# A nanobody against a CDGSH iron-sulfur domain-containing protein

The target is a CDGSH iron-sulfur domain-containing protein from Sphingobacteriaceae.

Target sequence: MTKTKLTINENGSLRVEGEFEIVDKNGTPYGLDGRTVVSICRCGLSSKKPFCDGSHKGHFEHEAIAFDLPPKK

Starting nanobody, numbered sequentially like the target: QVQLVESGGGLVQPGGSLRLSCAASGFISGISVVAWFRQAPGKEREGVSWLNVRRGLTTYVDSVKDRFTISRHNANNTVYLQMNMLKPEDTAIYYCAAVDALKVLDGNDEYDYWGQGTQVTVSS

Predicted complex (target, then binder):
């Protein structure tokens, strides 16, 4: 089974690809219209939150270099 | 199909001003960001200014801040770049580019539409 992949784009969105469900604060699913790839806002400026609309361009900076989380206690 | 056409380039003396236009034709609903890029001879294309269409937010690369102003006129679907206090270092081909919000939603992280460019030359 292929894992669902989340990619953190430099200066940009969180790209989600695979099989997934996105739910609101009450657990109600957002309608994805059959999409297996979506982009999630990280900049806070999207007019279609939680989904990316490209508003990050020119306004958002993050290198998106991976690191290890500390050990779980 | 969206087409972008730049105009307003030319030859200008240092300290002068030019206003570039980026006119869009075709279906343009869903454009979230319009940006200006430039490419000087022998250099990589670089971003200059960005306009968030819905929010009206603007940003600039540091080298043009306080000299360049990006703006939009909704009535004619035109985005402008007002360039003041021009320097020889501003000499380049200037391109406008646009982001399609629907394509970004579907995972595309690139500028979807580009103009052909307009030459700006700053020299004595």
């Amino acid at each position: 089974m292929t894992k669902t992949k989340l990619t953190i784009n430099e200066n940009g969105s969180l790209r989600v690809e695979g099989e997934f469900e996105i739910v609101d604060k009450n657990g109600t699913p957002y309608g994805l219209d059959g999409r297996t790839v979506v982009s999630i806002c990280r900049c806070g400026l999207s007019s279609k939150k939680p989904f990316c609309d490209g508003s990050h361009k020119g306004h958002f900076e993050h290198e998106a270099i991976a690191f290890d989380l500390p050990p779980k206690k | 199909q969206v087409q972008l056409v730049e105009s307003g380039g030319g030859l200008v003396q240092p300290g002068g001003s030019l206003r570039l236009s980026c006119a869009a034709s075709g279906f343009i609903s869903g454009i979230s960001v319009v940006a200006w890029f430039r490419q000087a001879p022998g250099k990589e294309r670089e971003g200059v200014s960005w306009l968030n269409v819905r929010r009206g937010l603007t940003t600039y690369v540091d080298s043009v801040k306080d000299r360049f102003t990006i703006s939009r006129h909704n009535a004619n679907n035109t985005v402008y770049l007002q360039m003041n206090m021009l320097k020889p270092e501003d000499t380049a081909i200037y391109y406008c580019a646009a982001v399609d919000a629907l394509k970004v939603l579907d995972g595309n992280d690139e500028y979807d539409y580009w103009g052909q460019g307009t030459q700006v030359t700053v020299s004595s």

All structures and rankings here come from computation, and no affinity has been measured.

## CDR2 and CDR3 along the target's loops

The first variant combines N52D and D109G, and it ranks lower than the starting design. In that design, binder Asn52 in CDR2 hydrogen-bonds to target Ser55, while Asp109 in CDR3 hydrogen-bonds to target His56 and forms a salt bridge with Lys57. The variant has no reliable modelled pose, so the two effects cannot be separated.

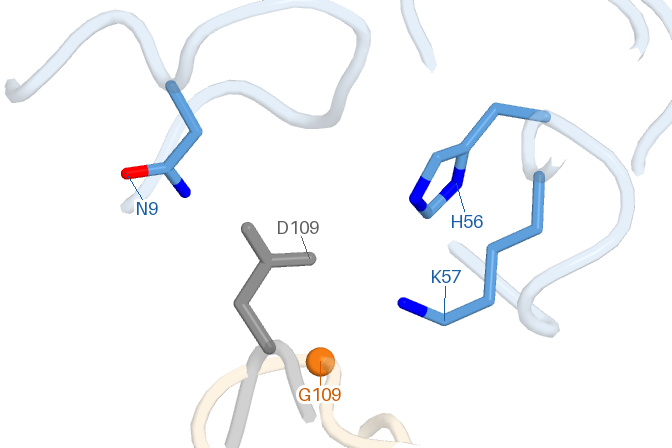
D109G near target Asn9, His56 and Lys57, with the old side chain gray, the new one orange and target residues blue. The close-ups each come from a single predicted structure, whose polar contacts are dashed; the text follows the consensus of the predictions, so the two can differ.

R55L, in CDR2, ranks higher and becomes the current lead. Binder Arg55 packs against target Leu45 and hydrogen-bonds to its backbone, but sits near the positive charge of target Lys49. Leucine keeps the packing, and neighboring binder Arg54 takes over the backbone bond. The gain probably comes from removing repulsion while keeping a hydrophobic partner for Leu45.

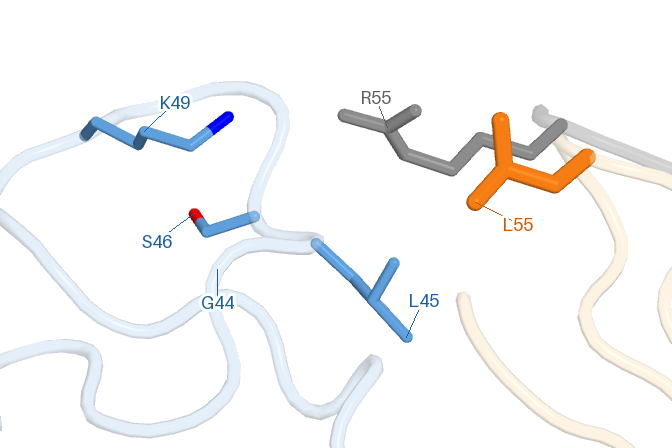
R55L beside target Leu45 and Lys49.

With A101K and E110Q, both in CDR3, the ranking is essentially unchanged, and the current lead stays. Binder Ala101 rests against target Asp53, whereas lysine only grazes Cys52 and Asp53 and forms no salt bridge. Position 110 remains at the fringe of target Lys57 with either side chain.

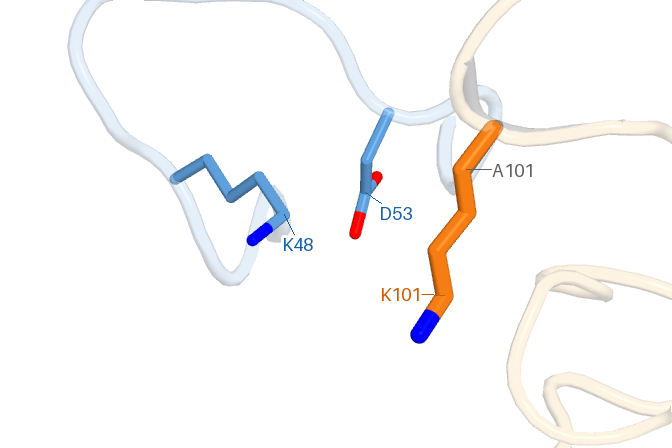
A101K near target Lys48 and Asp53.

## Contacts around target Gly58, Arg35 and Leu45

Pairing W50D with D106Y gives a variant that ranks far lower. The current lead lays Trp50 of CDR2 against target Lys57 and Gly58, and its Asp106 in CDR3 forms a salt bridge with target Arg35. The mutations remove a broad ring and a complementary charge together, and no dependable pose emerges.

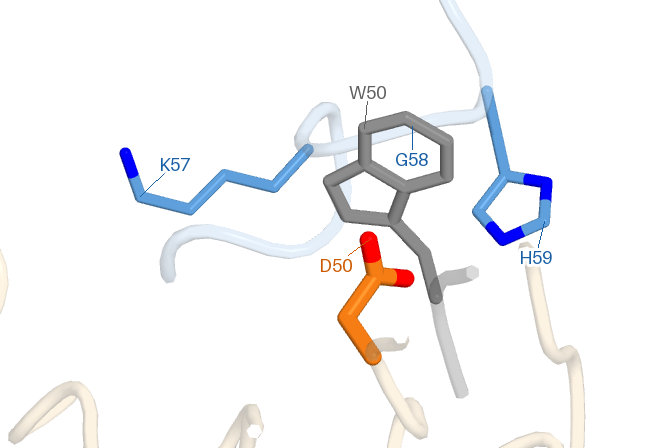
W50D beside target Lys57, Gly58 and His59.

The variant carrying R54S and D106L ranks lower. Serine at binder position 54 loses arginine's bond to the target Leu45 backbone and most of its contact with Ser47. Leucine at 106 cannot pair with the charge of target Arg35 and hardly reaches it. Binder Val33 and Leu57 also lose packing, suggesting a wider loosening.

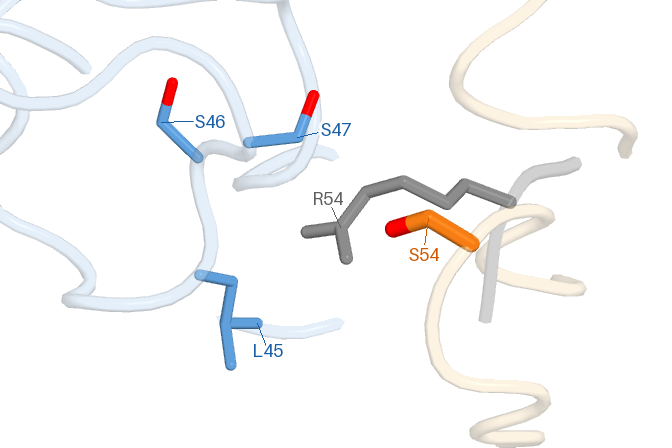
R54S near target Leu45, Ser46 and Ser47.

L57E together with D109G also ranks lower. In CDR2, Glu57 keeps a backbone bond to target His59 but gives up leucine's packing on Leu45 and His59. Gly109 likewise retains only its backbone bond to target Lys57, losing the salt bridge and the contacts with Asn9 and His56. Binder Arg54 also ends up near the like charge of target Lys49.

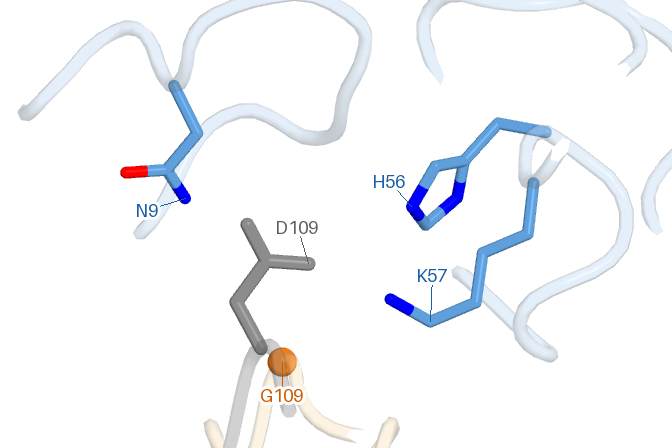
D109G among target Asn9, His56 and Lys57.

Combining L55N and D106Y sends the design far lower in the ranking. Polar Asn55 makes little contact with target Leu45, and binder Arg54 loses its hold on Leu45 and Ser47. Tyr106 packs and hydrogen-bonds with target Arg35, but the salt bridge is gone. Either mutation could account for the drop.

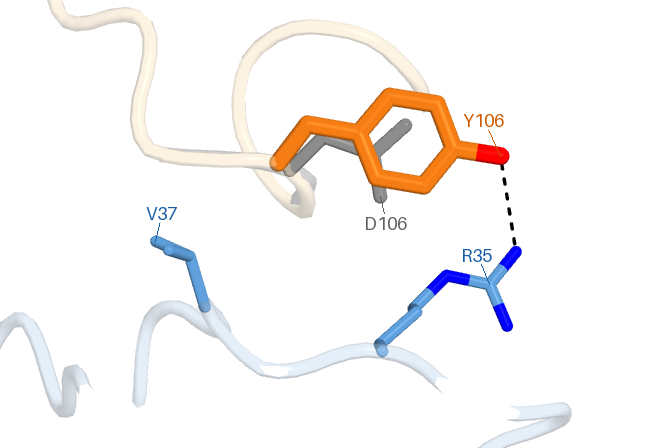
D106Y beside target Arg35 and Val37.

## The surroundings of target Lys57 and Lys49

On its own, V99Y ranks far lower. Binder Val99, at the start of CDR3, packs against target Lys57. With tyrosine there, the complex cannot be modelled with confidence, plausibly because the ring is too large for the space valine fills.

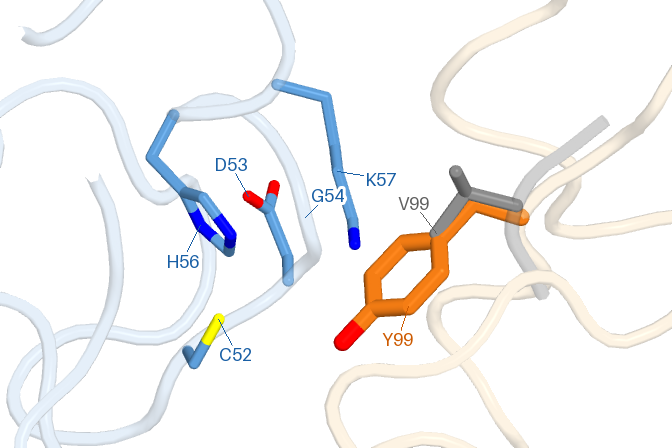
V99Y near target Asp53, His56 and Lys57.

L55R with L102N ranks lower than the current lead. Restored Arg55 reclaims the backbone bond to target Leu45 from binder Arg54 and again approaches target Lys49, consistent with the repulsion inferred earlier. In CDR3, Asn102 trades leucine's faint contact with target Arg35 for a hydrogen bond to Lys48. Elsewhere, binder Val104 loses its backbone bond to target Ser39.

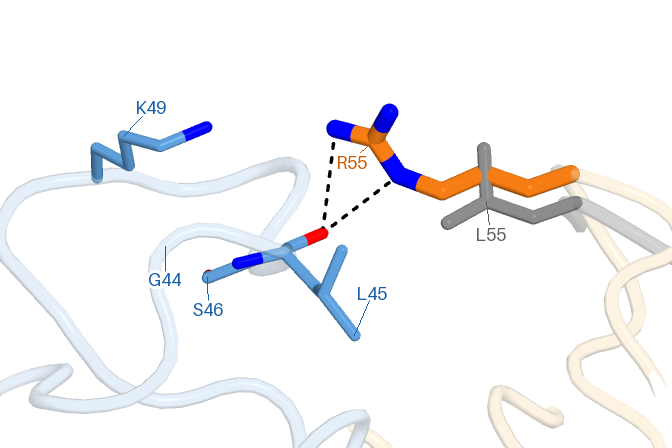
L55R beside target Leu45 and Lys49.

The single CDR1 mutation V33E ranks lower. Glutamate preserves valine's packing on target Lys57 and adds a hydrogen bond to His59, so the contacts alone do not explain the result. One possibility is that shielding a carboxylate from water costs more than the new bond returns.

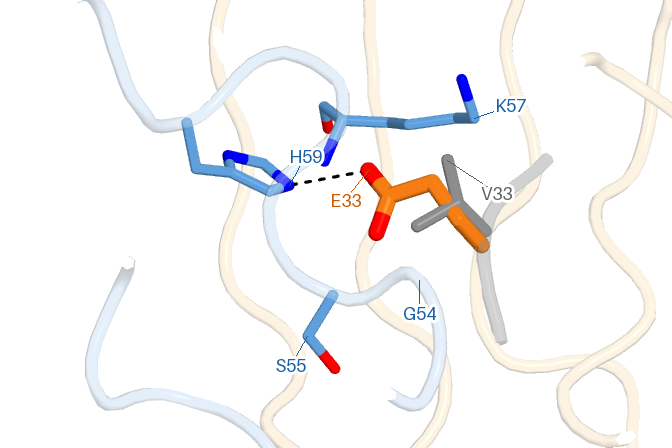
V33E near target Ser55, Lys57 and His59.

## Binder position 50 and the CDR3 contacts

A variant with W50D and E110Q ranks lower. Asp50 only brushes target Lys57 and Gly58, and binder Thr59 and Asp109 lose hydrogen bonds to the same stretch. Gln110 remains peripheral and was tolerated earlier alongside A101K, so losing the tryptophan is the likelier cause.

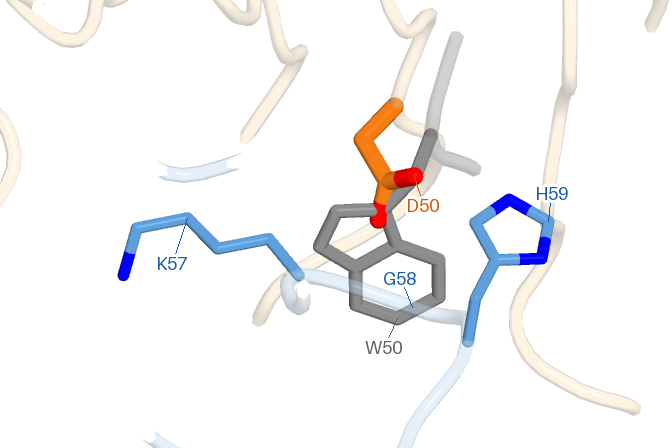
W50D facing target Lys57, Gly58 and His59.

When W50F accompanies V99Y, the design ranks far lower. Both mutations alter binder side chains that pack on target Lys57, and no trustworthy pose results. Since V99Y does this alone, the variant cannot show whether phenylalanine could replace tryptophan.

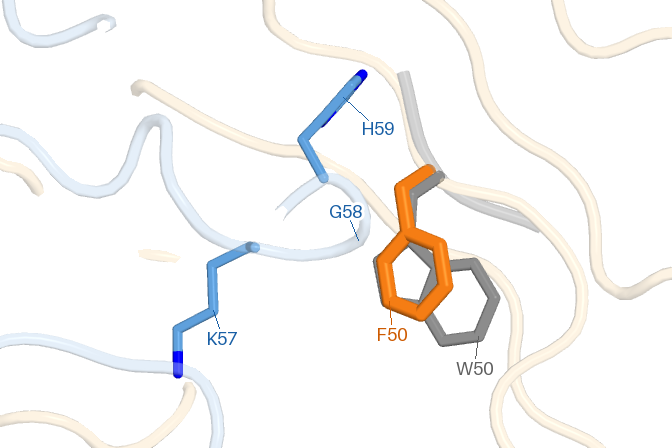
W50F beside target Lys57, Gly58 and His59.

W50Q plus D109S ranks lower. Gln50 offers a hydrogen bond to the backbone of target Lys57 in place of tryptophan's packing. Ser109 keeps its own backbone bond to Lys57 but loses aspartate's side-chain contacts with Asn9, His56 and Lys57. Binder Thr59 also loses contacts with target Gly58 and His59.

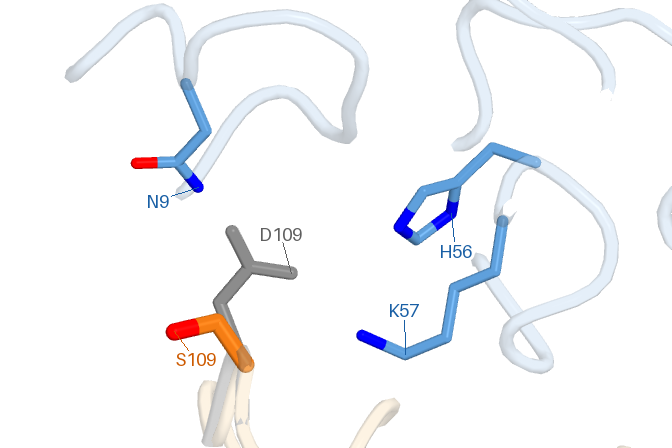
D109S near target Asn9, His56 and Lys57.

The CDR3 pair V104R and Y111H ranks far lower. Arg104 still packs on target Cys52, Asp53 and Gly54 but lacks valine's backbone bond to Ser39, while His111 touches target Lys57 as tyrosine does. The visible change is small for such a fall, though a charge may be poorly accommodated at 104.

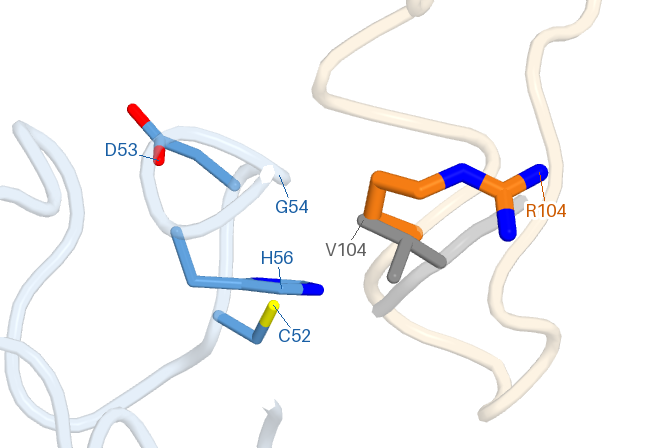
V104R against target Cys52, Asp53, Gly54 and His56.

A101F ranks lower. The ring keeps alanine's contact with target Asp53 and reaches Lys48, but binder Leu105 loses its backbone pairing with target Ser39. The added bulk may shift CDR3 away from that strand.

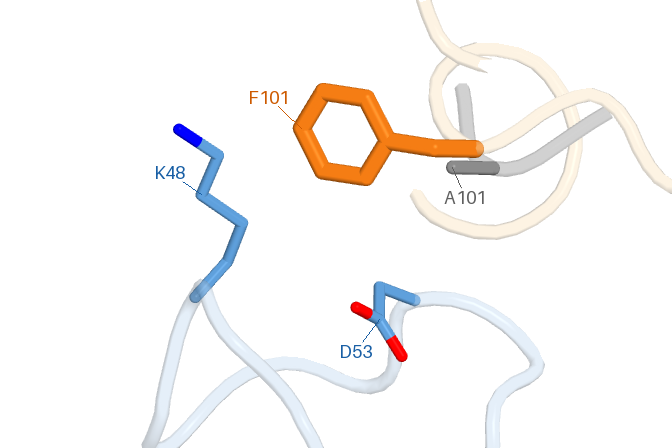
A101F beside target Lys48 and Asp53.

With W50R and G107N, the variant ranks far lower, and its pose is too uncertain to interpret. Arginine would bring a positive charge to where tryptophan meets target Lys57. Binder Gly107 bonds to target Arg15 through its backbone, perhaps in a conformation that asparagine disturbs.

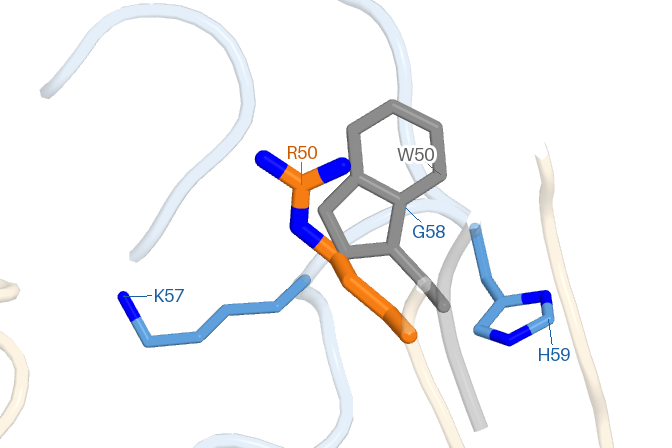
W50R near target Lys57, Gly58 and His59.

## The target's His56 and His59 region

V104M with D109E ranks higher and becomes the current lead. Met104 keeps valine's backbone bond to target Ser39 and its packing on Cys52, Asp53 and Gly54, while extending to His56. Glu109 gives up the salt bridge with target Lys57, but keeps the backbone bond and the His56 bond and adds hydrogen bonds to Asn9 and Ser13. Longer reach may help at both positions, although neither mutation is tested alone.

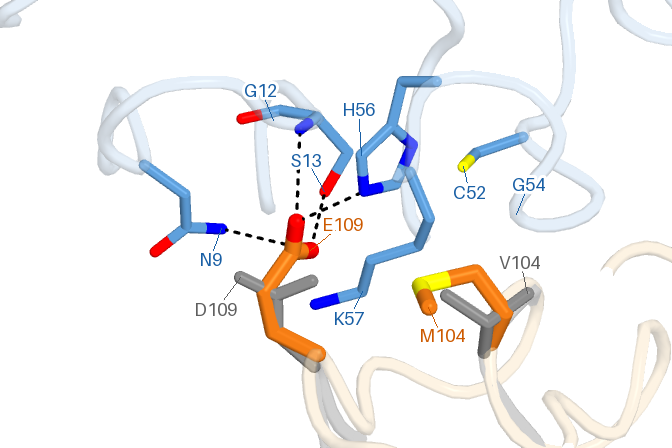
V104M and D109E among target Asn9, Ser13, Cys52, His56 and Lys57.

L57M and T59Y, added to that design in CDR2, rank higher and are also kept. Met57 still packs on target Leu45 but loses leucine's contacts with His59. Tyr59 packs on target Gly58 and His59 without threonine's hydrogen bond to the Gly58 backbone. The contacts do not account for the gain, though the ring may cover this surface better.

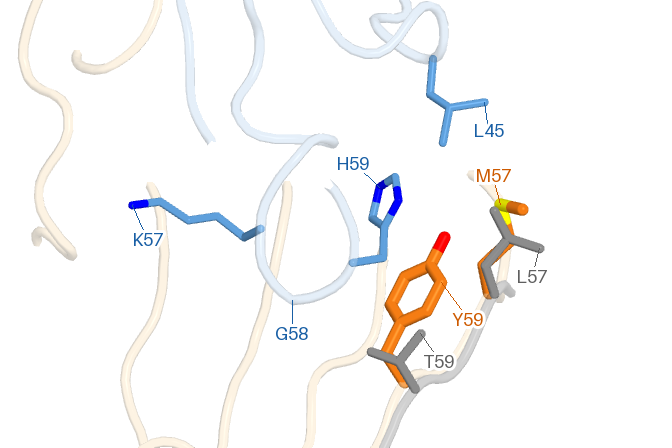
L57M and T59Y beside target Leu45, Gly58 and His59.

## What the target asks of a binder

The best design overall carries R55L, L57M, T59Y, V104M and D109E. It ranks far higher than the start, and its interface is predicted with confidence.

Final sequence: QVQLVESGGGLVQPGGSLRLSCAASGFISGISVVAWFRQAPGKEREGVSWLNVRLGMTYYVDSVKDRFTISRHNANNTVYLQMNMLKPEDTAIYYCAAVDALKMLDGNEEYDYWGQGTQVTVSS

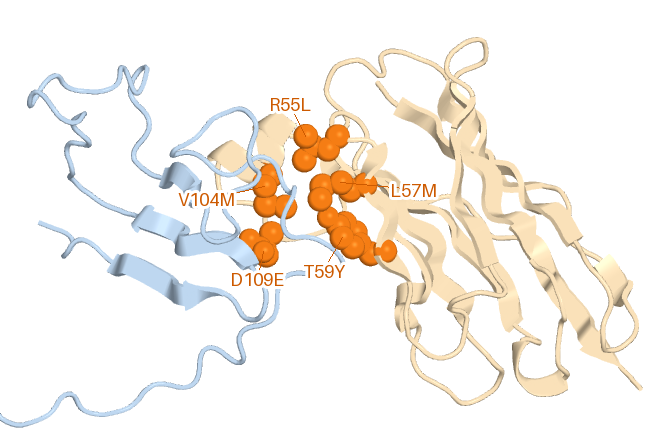
The final complex, with the target pale blue, the binder pale orange and side chains that differ from the start as orange spheres.

The predictions favor hydrophobic side chains at binder positions 55 and 57 against target Leu45, with Arg54 bonding to its backbone. Around target Lys57, Gly58 and His59, they favor Trp50 and Tyr59 alongside compact Val33 and Val99.

In CDR3, the preferred arrangement has a small residue at 101, an uncharged one such as methionine at 104, and backbone bonds from 104 and 105 to target Ser39. It keeps Asp106 opposite target Arg35 and places Glu109 within reach of Asn9, Ser13 and His56. Many of these preferences come from paired mutations and are correspondingly tentative.

The clearest things to avoid are arginine at binder position 55 near target Lys49, glutamate at 33, and bulky rings at 99 or 101. An added contact is no assurance of better predicted binding, especially when an existing backbone bond is lost along the way.